Q: The target is a carrier domain-containing protein from Alteromonadales.

Target sequence: MINEELLQGFFCDFLIARGISISKKNINHFNFTGSGSIDSFEILSMIMELEMLTNIHLSPDELMDENNATVGGLIETLLRKQ

Starting binder: SPERERERRRLERELAGFLEMKRPSEPILEEIRRARGSGDPVIREAEEFVEHYIELIEWLIPMLERRIRELQ

Predicted complex (target, then binder):
């Protein structure tokens, strides 16, 4: 069973491990397309790890959706697909 | 500009990396599919994992190619 707090923790841990300072208070506003954030290899790794954690498939069309460009939007999508 | 060229070269290295990751994954998927008839759920899980891995790489490749063209 997944919930918002579990997912926020995942994203915080993932980003902090890669040198991005972020808290659960601010995590929902993090934008994956932001300058100097994470590279394409890290995005692939993140998505694969997230799908392993949740057992939810994310299609390229969903990943292209503007609402899913932020952590908050992506969490909402994952909870809806649960 | 030198900044634009550095970014383009970085993206080219990322693209090359994804092409090298994709190359061996296709024969691996074919091998898994040949074993699918066994009905083993571990084989089905492996197939789904590799299919999605390839799907994501195939999504990233044209995006990087487009971005590289924009930086020329």
């Amino acid at each position: 069973m997944i919930n918002e707090e579990l997912l926020q923790g995942f994203f915080c841990d993932f980003l902090i491990a890669r040198g991005i300072s972020i808290s659960k208070k601010n995590i929902n506003h993090f934008n994956f397309t932001g300058s100097g954030s994470i590279d394409s290899f890290e995005i692939l790794s993140m998505i694969m790890e997230l799908e392993m954690l949740t057992n939810i498939h994310l299609s390229p069309d969903e990943l292209m959706d503007e609402n899913n460009a932020t952590v908050g939007g992506l969490i909402e999508t994952l909870l809806r697909k649960q | 500009s030198p900044e634009r060229e550095r970014e383009r070269r970085r993206l080219e290295r990322e693209l090359a990396g994804f092409l090298e990751m994709k190359r061996p994954s296709e024969p691996i998927l074919e091998e898994i599919r040949r074993a699918r008839g066994s009905g083993d759920p571990v084989i089905r899980e492996a197939e789904e994992f590799v299919e999605h891995y390839i799907e994501l790489i195939e999504w990233l490749i044209p995006m990087l190619e487009r971005r590289i063209r924009e930086l020329q």

All structures and outcomes here are computed predictions, with nothing measured.

True or false: with F to Y at position 18, the binder is predicted to lose some affinity for the target.

A: True, it is predicted to bind less well. The replacement adds a hydroxyl to a ring in the binder's first helix. Neither version has a reliable placement on the target, so contacts cannot explain the drop. The starting binder remains the working design.

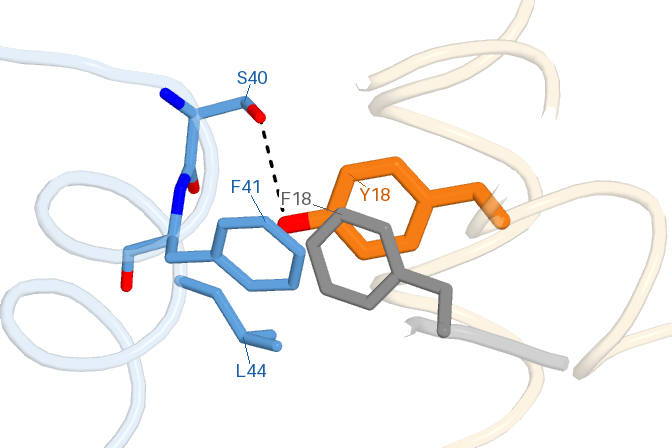
F to Y at binder position 18, with the old side chain in gray, the new one in orange and target residues S40, F41 and L44 in blue. Here and below, any dashes link polar atoms that lie close in one sampled model; the description keeps to bonds found in a majority of the models.

Q: Would the mutant with Y to F at position 53 bind less well than the working design?

A: No, about as well in the prediction. This removes a hydroxyl in the binder's second helix. How the chains meet is uncertain with either ring, and the replacement is not kept.

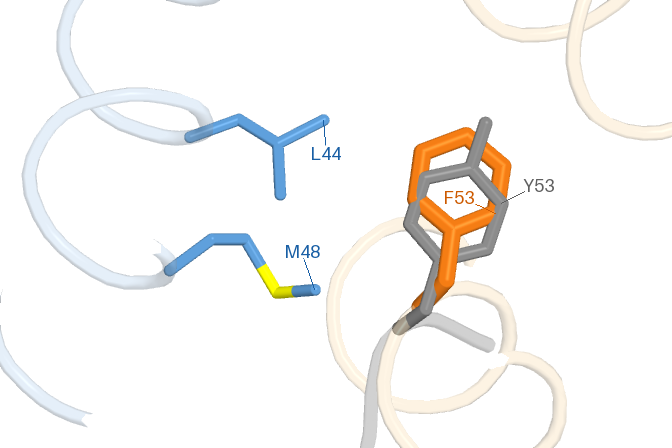
Y to F at binder position 53, with target L44 and M48.

Q: Say whether E to F at position 14 raises binding.

A: It doesn't; it lowers predicted binding. An acid in the first helix becomes a large hydrophobic ring, but neither version docks convincingly enough to suggest a reason. E14 stays.

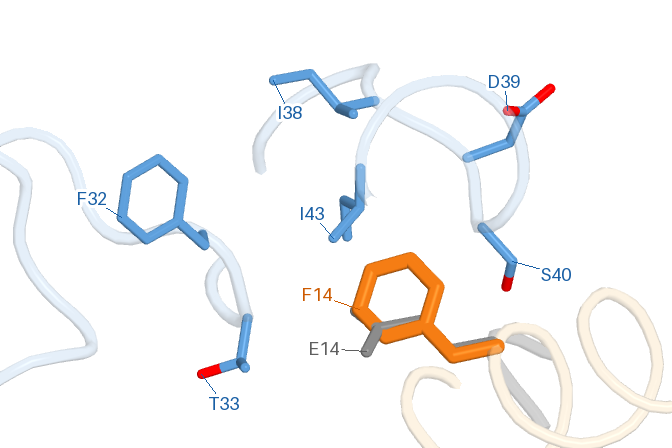
E to F at binder position 14, with the old binder laid onto the new pose near target F32, D39, S40 and I43.

Q: What's the effect of F to V at position 49 on binding?

A: Negative, as modelled. A ring in the second helix gives way to a smaller, branched side chain. The binder's position on the target is unsettled both before and after, so the loss cannot be traced to any contact. The working design keeps F49.

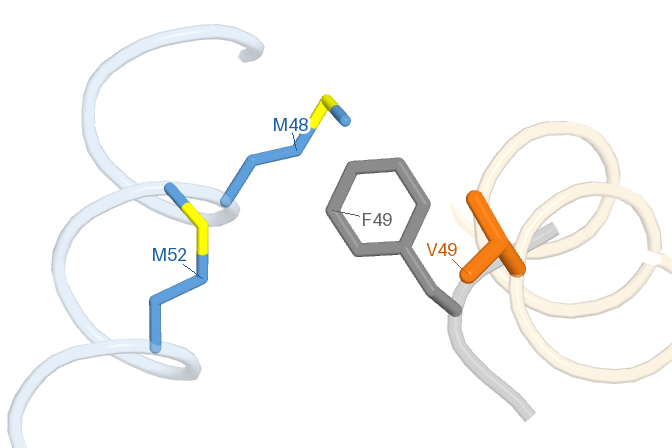
F to V at binder position 49, with target M48 and M52.

Q: True or false: with F to Q at position 18, the binder no longer binds as well as the working design.

A: False; it is now predicted to bind better. Where the placement is uncertain with F18, the mutant takes a defined position, with Q18 hydrogen bonding to target S40 and resting against target F41. Glutamine's flexible amide probably suits this spot, where a hydroxyl sits beside a ring, better than the rigid bulk of phenylalanine or tyrosine. This mutant becomes the working design.

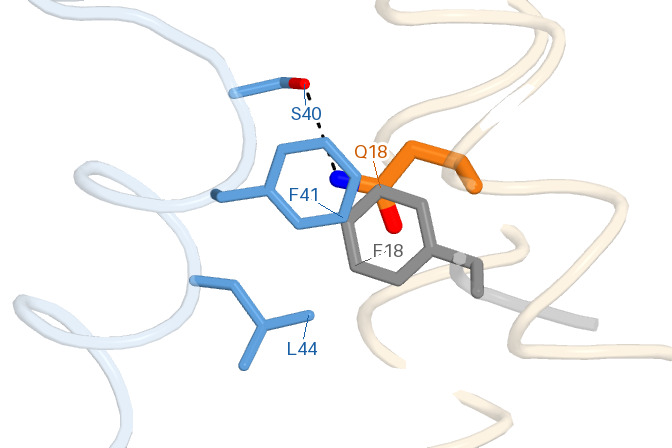
F to Q at binder position 18, with target S40, F41 and L44.

Q: Would the mutant with H to E at position 52 bind less well than the working design?

A: Yes, it is expected to bind less well. H52, in the second helix, hydrogen bonds to target E51 and lies against both that residue and target H57. With glutamate there, the binder loses its defined placement. A likely cause is that a hydrogen bond donor has become an acid facing another acid. H52 stays.

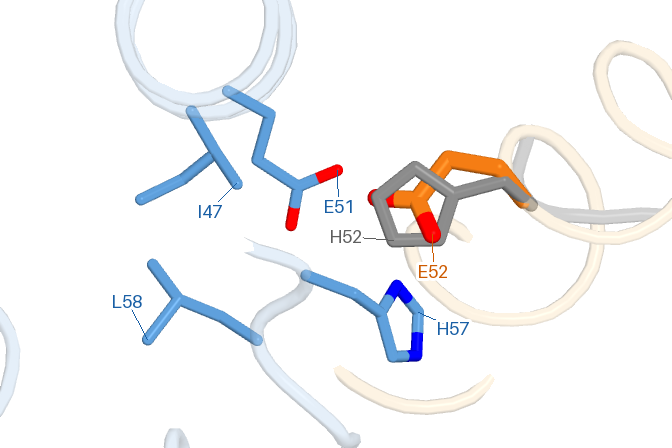
H to E at binder position 52, with target I47, E51, H57 and L58.

Q: Say whether E to D at position 14 raises binding.

A: It doesn't; predicted binding is flat. E14 hydrogen bonds to the backbone and side chain of target S40, and leans on target D39 despite their shared negative charge. The shorter aspartate keeps both bonds and is still close to that charge, but rests against S40 instead, as binder Q18 now also does. The preserved bonds may be why the two acids perform alike. The working design keeps E14.

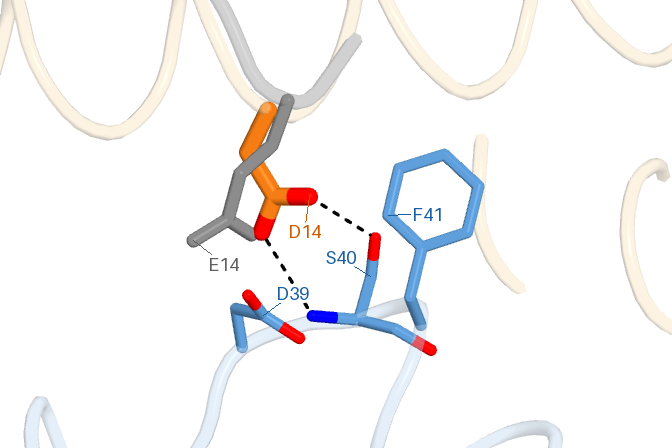
E to D at binder position 14, with target D39, S40 and F41.

Q: What does L to W at position 60 do to binding?

A: Harm, and the predicted loss is large. L60 sits in the second helix, nestled against target S40, I43 and L44. With tryptophan, no dependable arrangement of the two chains emerges. Leucine seems to fit this largely hydrophobic patch closely, leaving too little room for a double ring. L60 stays.

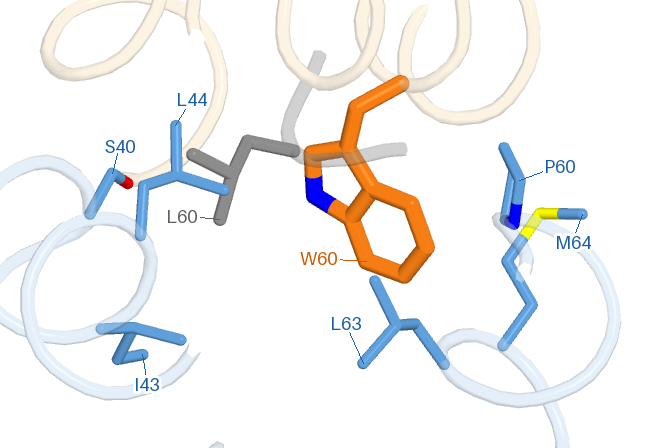
L to W at binder position 60, with target S40, I43, L44, P60, L63 and M64.

Q: True or false: with G to N at position 17, the binder falls behind the working design.

A: True, it is predicted to bind far less well. G17, in the first helix, only grazes target F41, and the asparagine mutant cannot be placed with any certainty. Glycine's lack of a side chain may be what lets the helix approach that ring. The replacement is dropped.

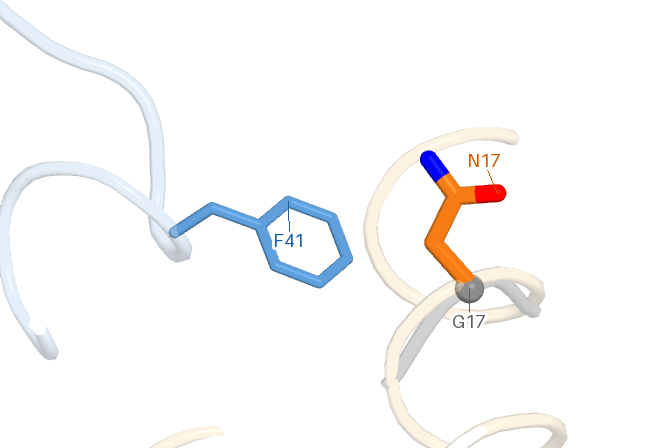
G to N at binder position 17, with the mutant laid onto the earlier design's pose beside target F41.

Q: Would L to A at position 64 leave the binder weaker than the working design?

A: Yes, much weaker in the prediction. Binder L64, in the second helix, rests against target S40, the same residue that binder E14, Q18 and L60 meet. With alanine, the docking becomes uncertain. A lone methyl group is probably too short to complete the packing around that serine. L64 stays.

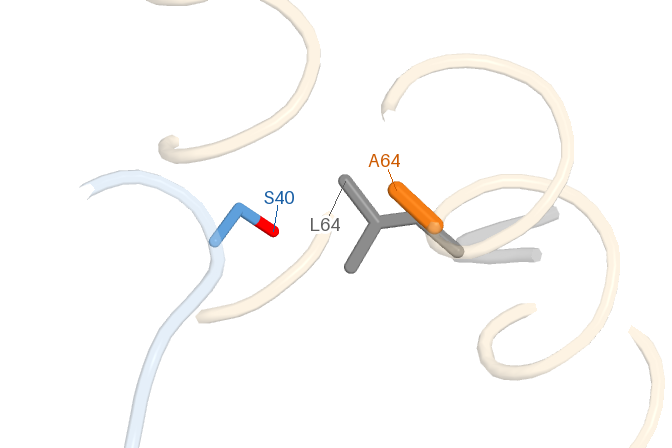
L to A at binder position 64, with target S40.

Q: Say whether W to Y at position 59 raises binding.

A: It doesn't; it sharply lowers computed binding. W59 reaches from the second helix across target I43, L63 and M64, all hydrophobic. The tyrosine mutant finds no settled position. Being aromatic is apparently not enough: a single ring tipped with a hydroxyl probably covers this greasy surface less well than tryptophan's broad face. W59 is retained.

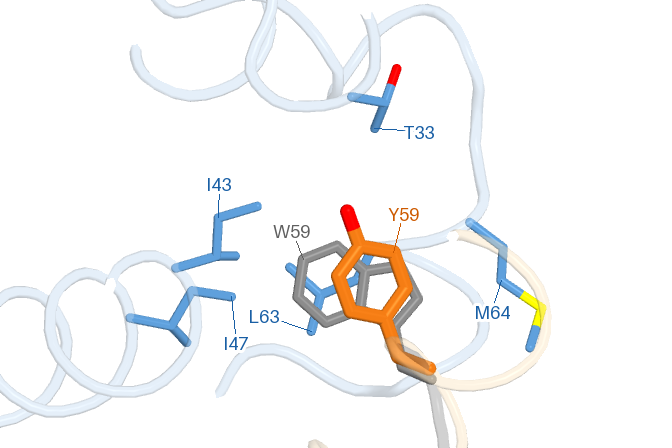
W to Y at binder position 59, with target T33, I43, I47, L63 and M64.

Q: What's the effect of R to E at position 67?

A: Negative, by the prediction. R67, late in the second helix, hydrogen bonds to the backbone of target T33, which lies in a loop. Glutamate still touches T33 but makes no such bond. Arginine is long and can donate to a backbone carbonyl, which a shorter, charged acid cannot, and that may account for the loss. R67 stays.

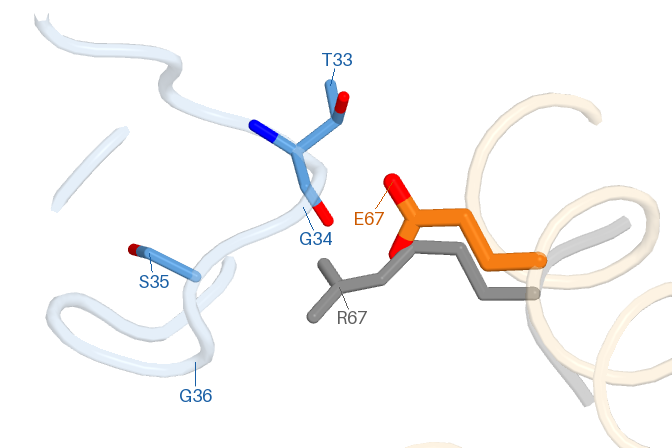
R to E at binder position 67, with target T33, G34, S35 and G36.

Q: True or false: with Y to F at position 53, now alongside Q18, the binder no longer binds as well as the working design.

A: False; its predicted binding improves. Y53 lies against target L44, whereas F53 only brushes it, so the contacts do not explain the gain. Shedding a hydroxyl near a hydrophobic surface may help. The same replacement is neutral in the starting binder, which suggests that it matters only once the binder has a defined placement. F53 joins Q18 in the working design.

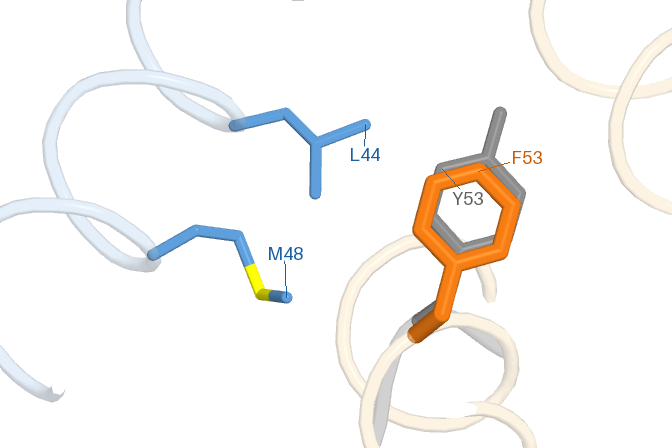
Y to F at binder position 53, beside target L44 and M48.

Q: Would the mutant with G to F at position 17 bind less well than the working design?

A: Yes, far less well, as modelled. Glycine's light touch on target F41 gives way to a complex with no trustworthy arrangement. Polar asparagine and hydrophobic phenylalanine both do badly here, which points to a lack of space more than to polarity. G17 stays.

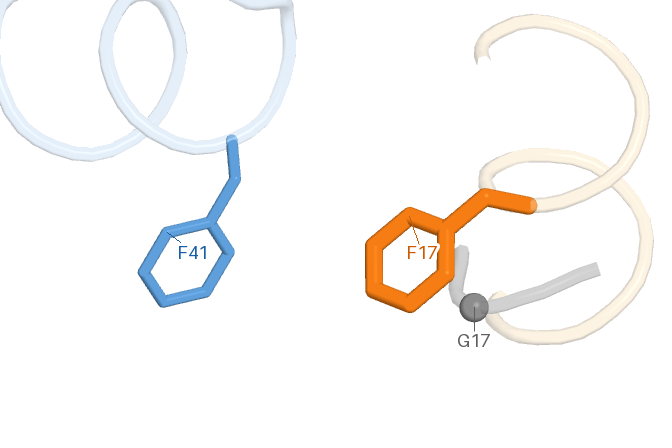
G to F at binder position 17, with target F41.

Q: Say whether P to E at position 62 raises binding.

A: It does, and the predicted gain is large. P62, within the second helix, has no lasting contact with the target, and E62 only skims target M64. Elsewhere, binder M21 gains contact with target L44, and binder R67 forms its hydrogen bond to the backbone of target T33 again. Binder E14 loses contact with target F41, and binder L56 with target M48.

The glutamate's own contact looks too faint to explain so much. Proline lacks the backbone hydrogen that a helix relies on, so removing it probably lets the second helix lie better against the target. E62 is carried into the working design.

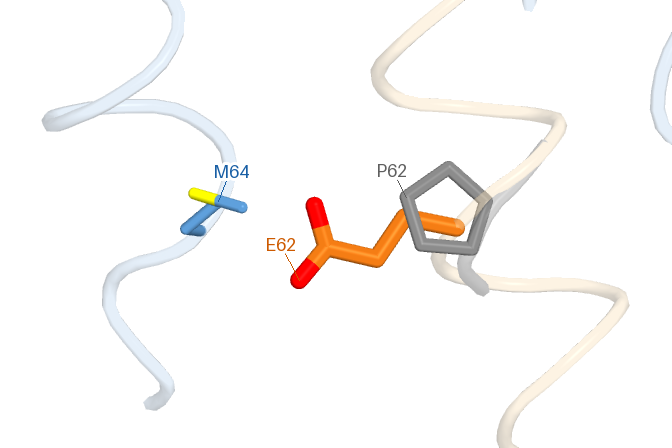
P to E at binder position 62, with target M64.

Q: What's the effect of M to L at position 21?

A: Neutral, as computed. M21, in the first helix, touches target F41 and L44, while leucine reaches only F41. Hydrophobic contact with that ring appears to be sufficient here. The working design keeps M21.

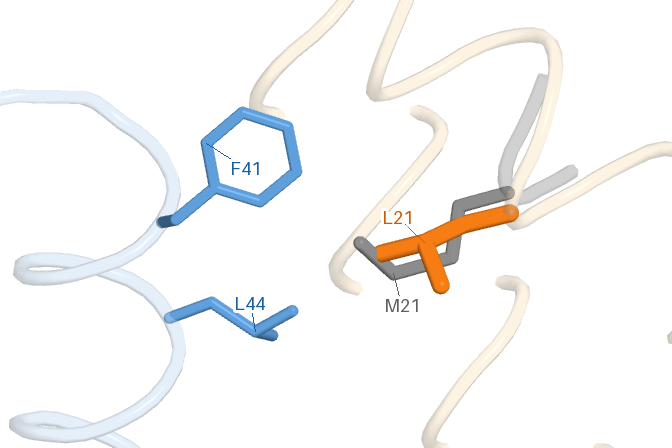
M to L at binder position 21, with target F41 and L44.

Q: Which design comes out best overall?

A: The one combining F to Q at position 18, Y to F at position 53 and P to E at position 62. It is predicted to bind far better than the starting binder, and its interface is modelled with confidence.

Final binder: SPERERERRRLERELAGQLEMKRPSEPILEEIRRARGSGDPVIREAEEFVEHFIELIEWLIEMLERRIRELQ

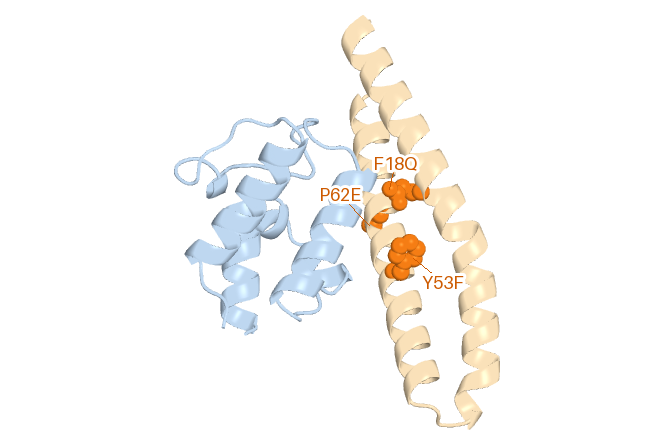
The whole final complex, with the target in pale blue, the binder in pale orange and the side chains that differ from the start as orange spheres.

Q: What does this target want from a binder?

A: The predictions favor hydrophobic side chains along the binder's second helix, matched in size to the target's helical surface. W59 covers target I43 and L63 and hydrogen bonds to the latter's backbone. L60 fits against target S40, I43 and L44, and L64 against S40. L56 meets target L44 and I47, though no replacement tests it, while F49 and F53 both rest on target M48 in the final complex.

Around that core, they favor well-placed hydrogen bonds: glutamine at 18 and either acid at 14 for target S40, histidine at 52 for target E51 and H57, and arginine at 67 for the backbone of target T33. Facing target F41, they prefer glycine at 17 and accept methionine or leucine at 21.

They count against added bulk at 17 or 60, smaller side chains at 59 or 64, phenylalanine or tyrosine at 18, and acids at 52 or 67. They also strongly prefer glutamate to proline at 62, suggesting that an uninterrupted helix matters even at a position that scarcely meets the target.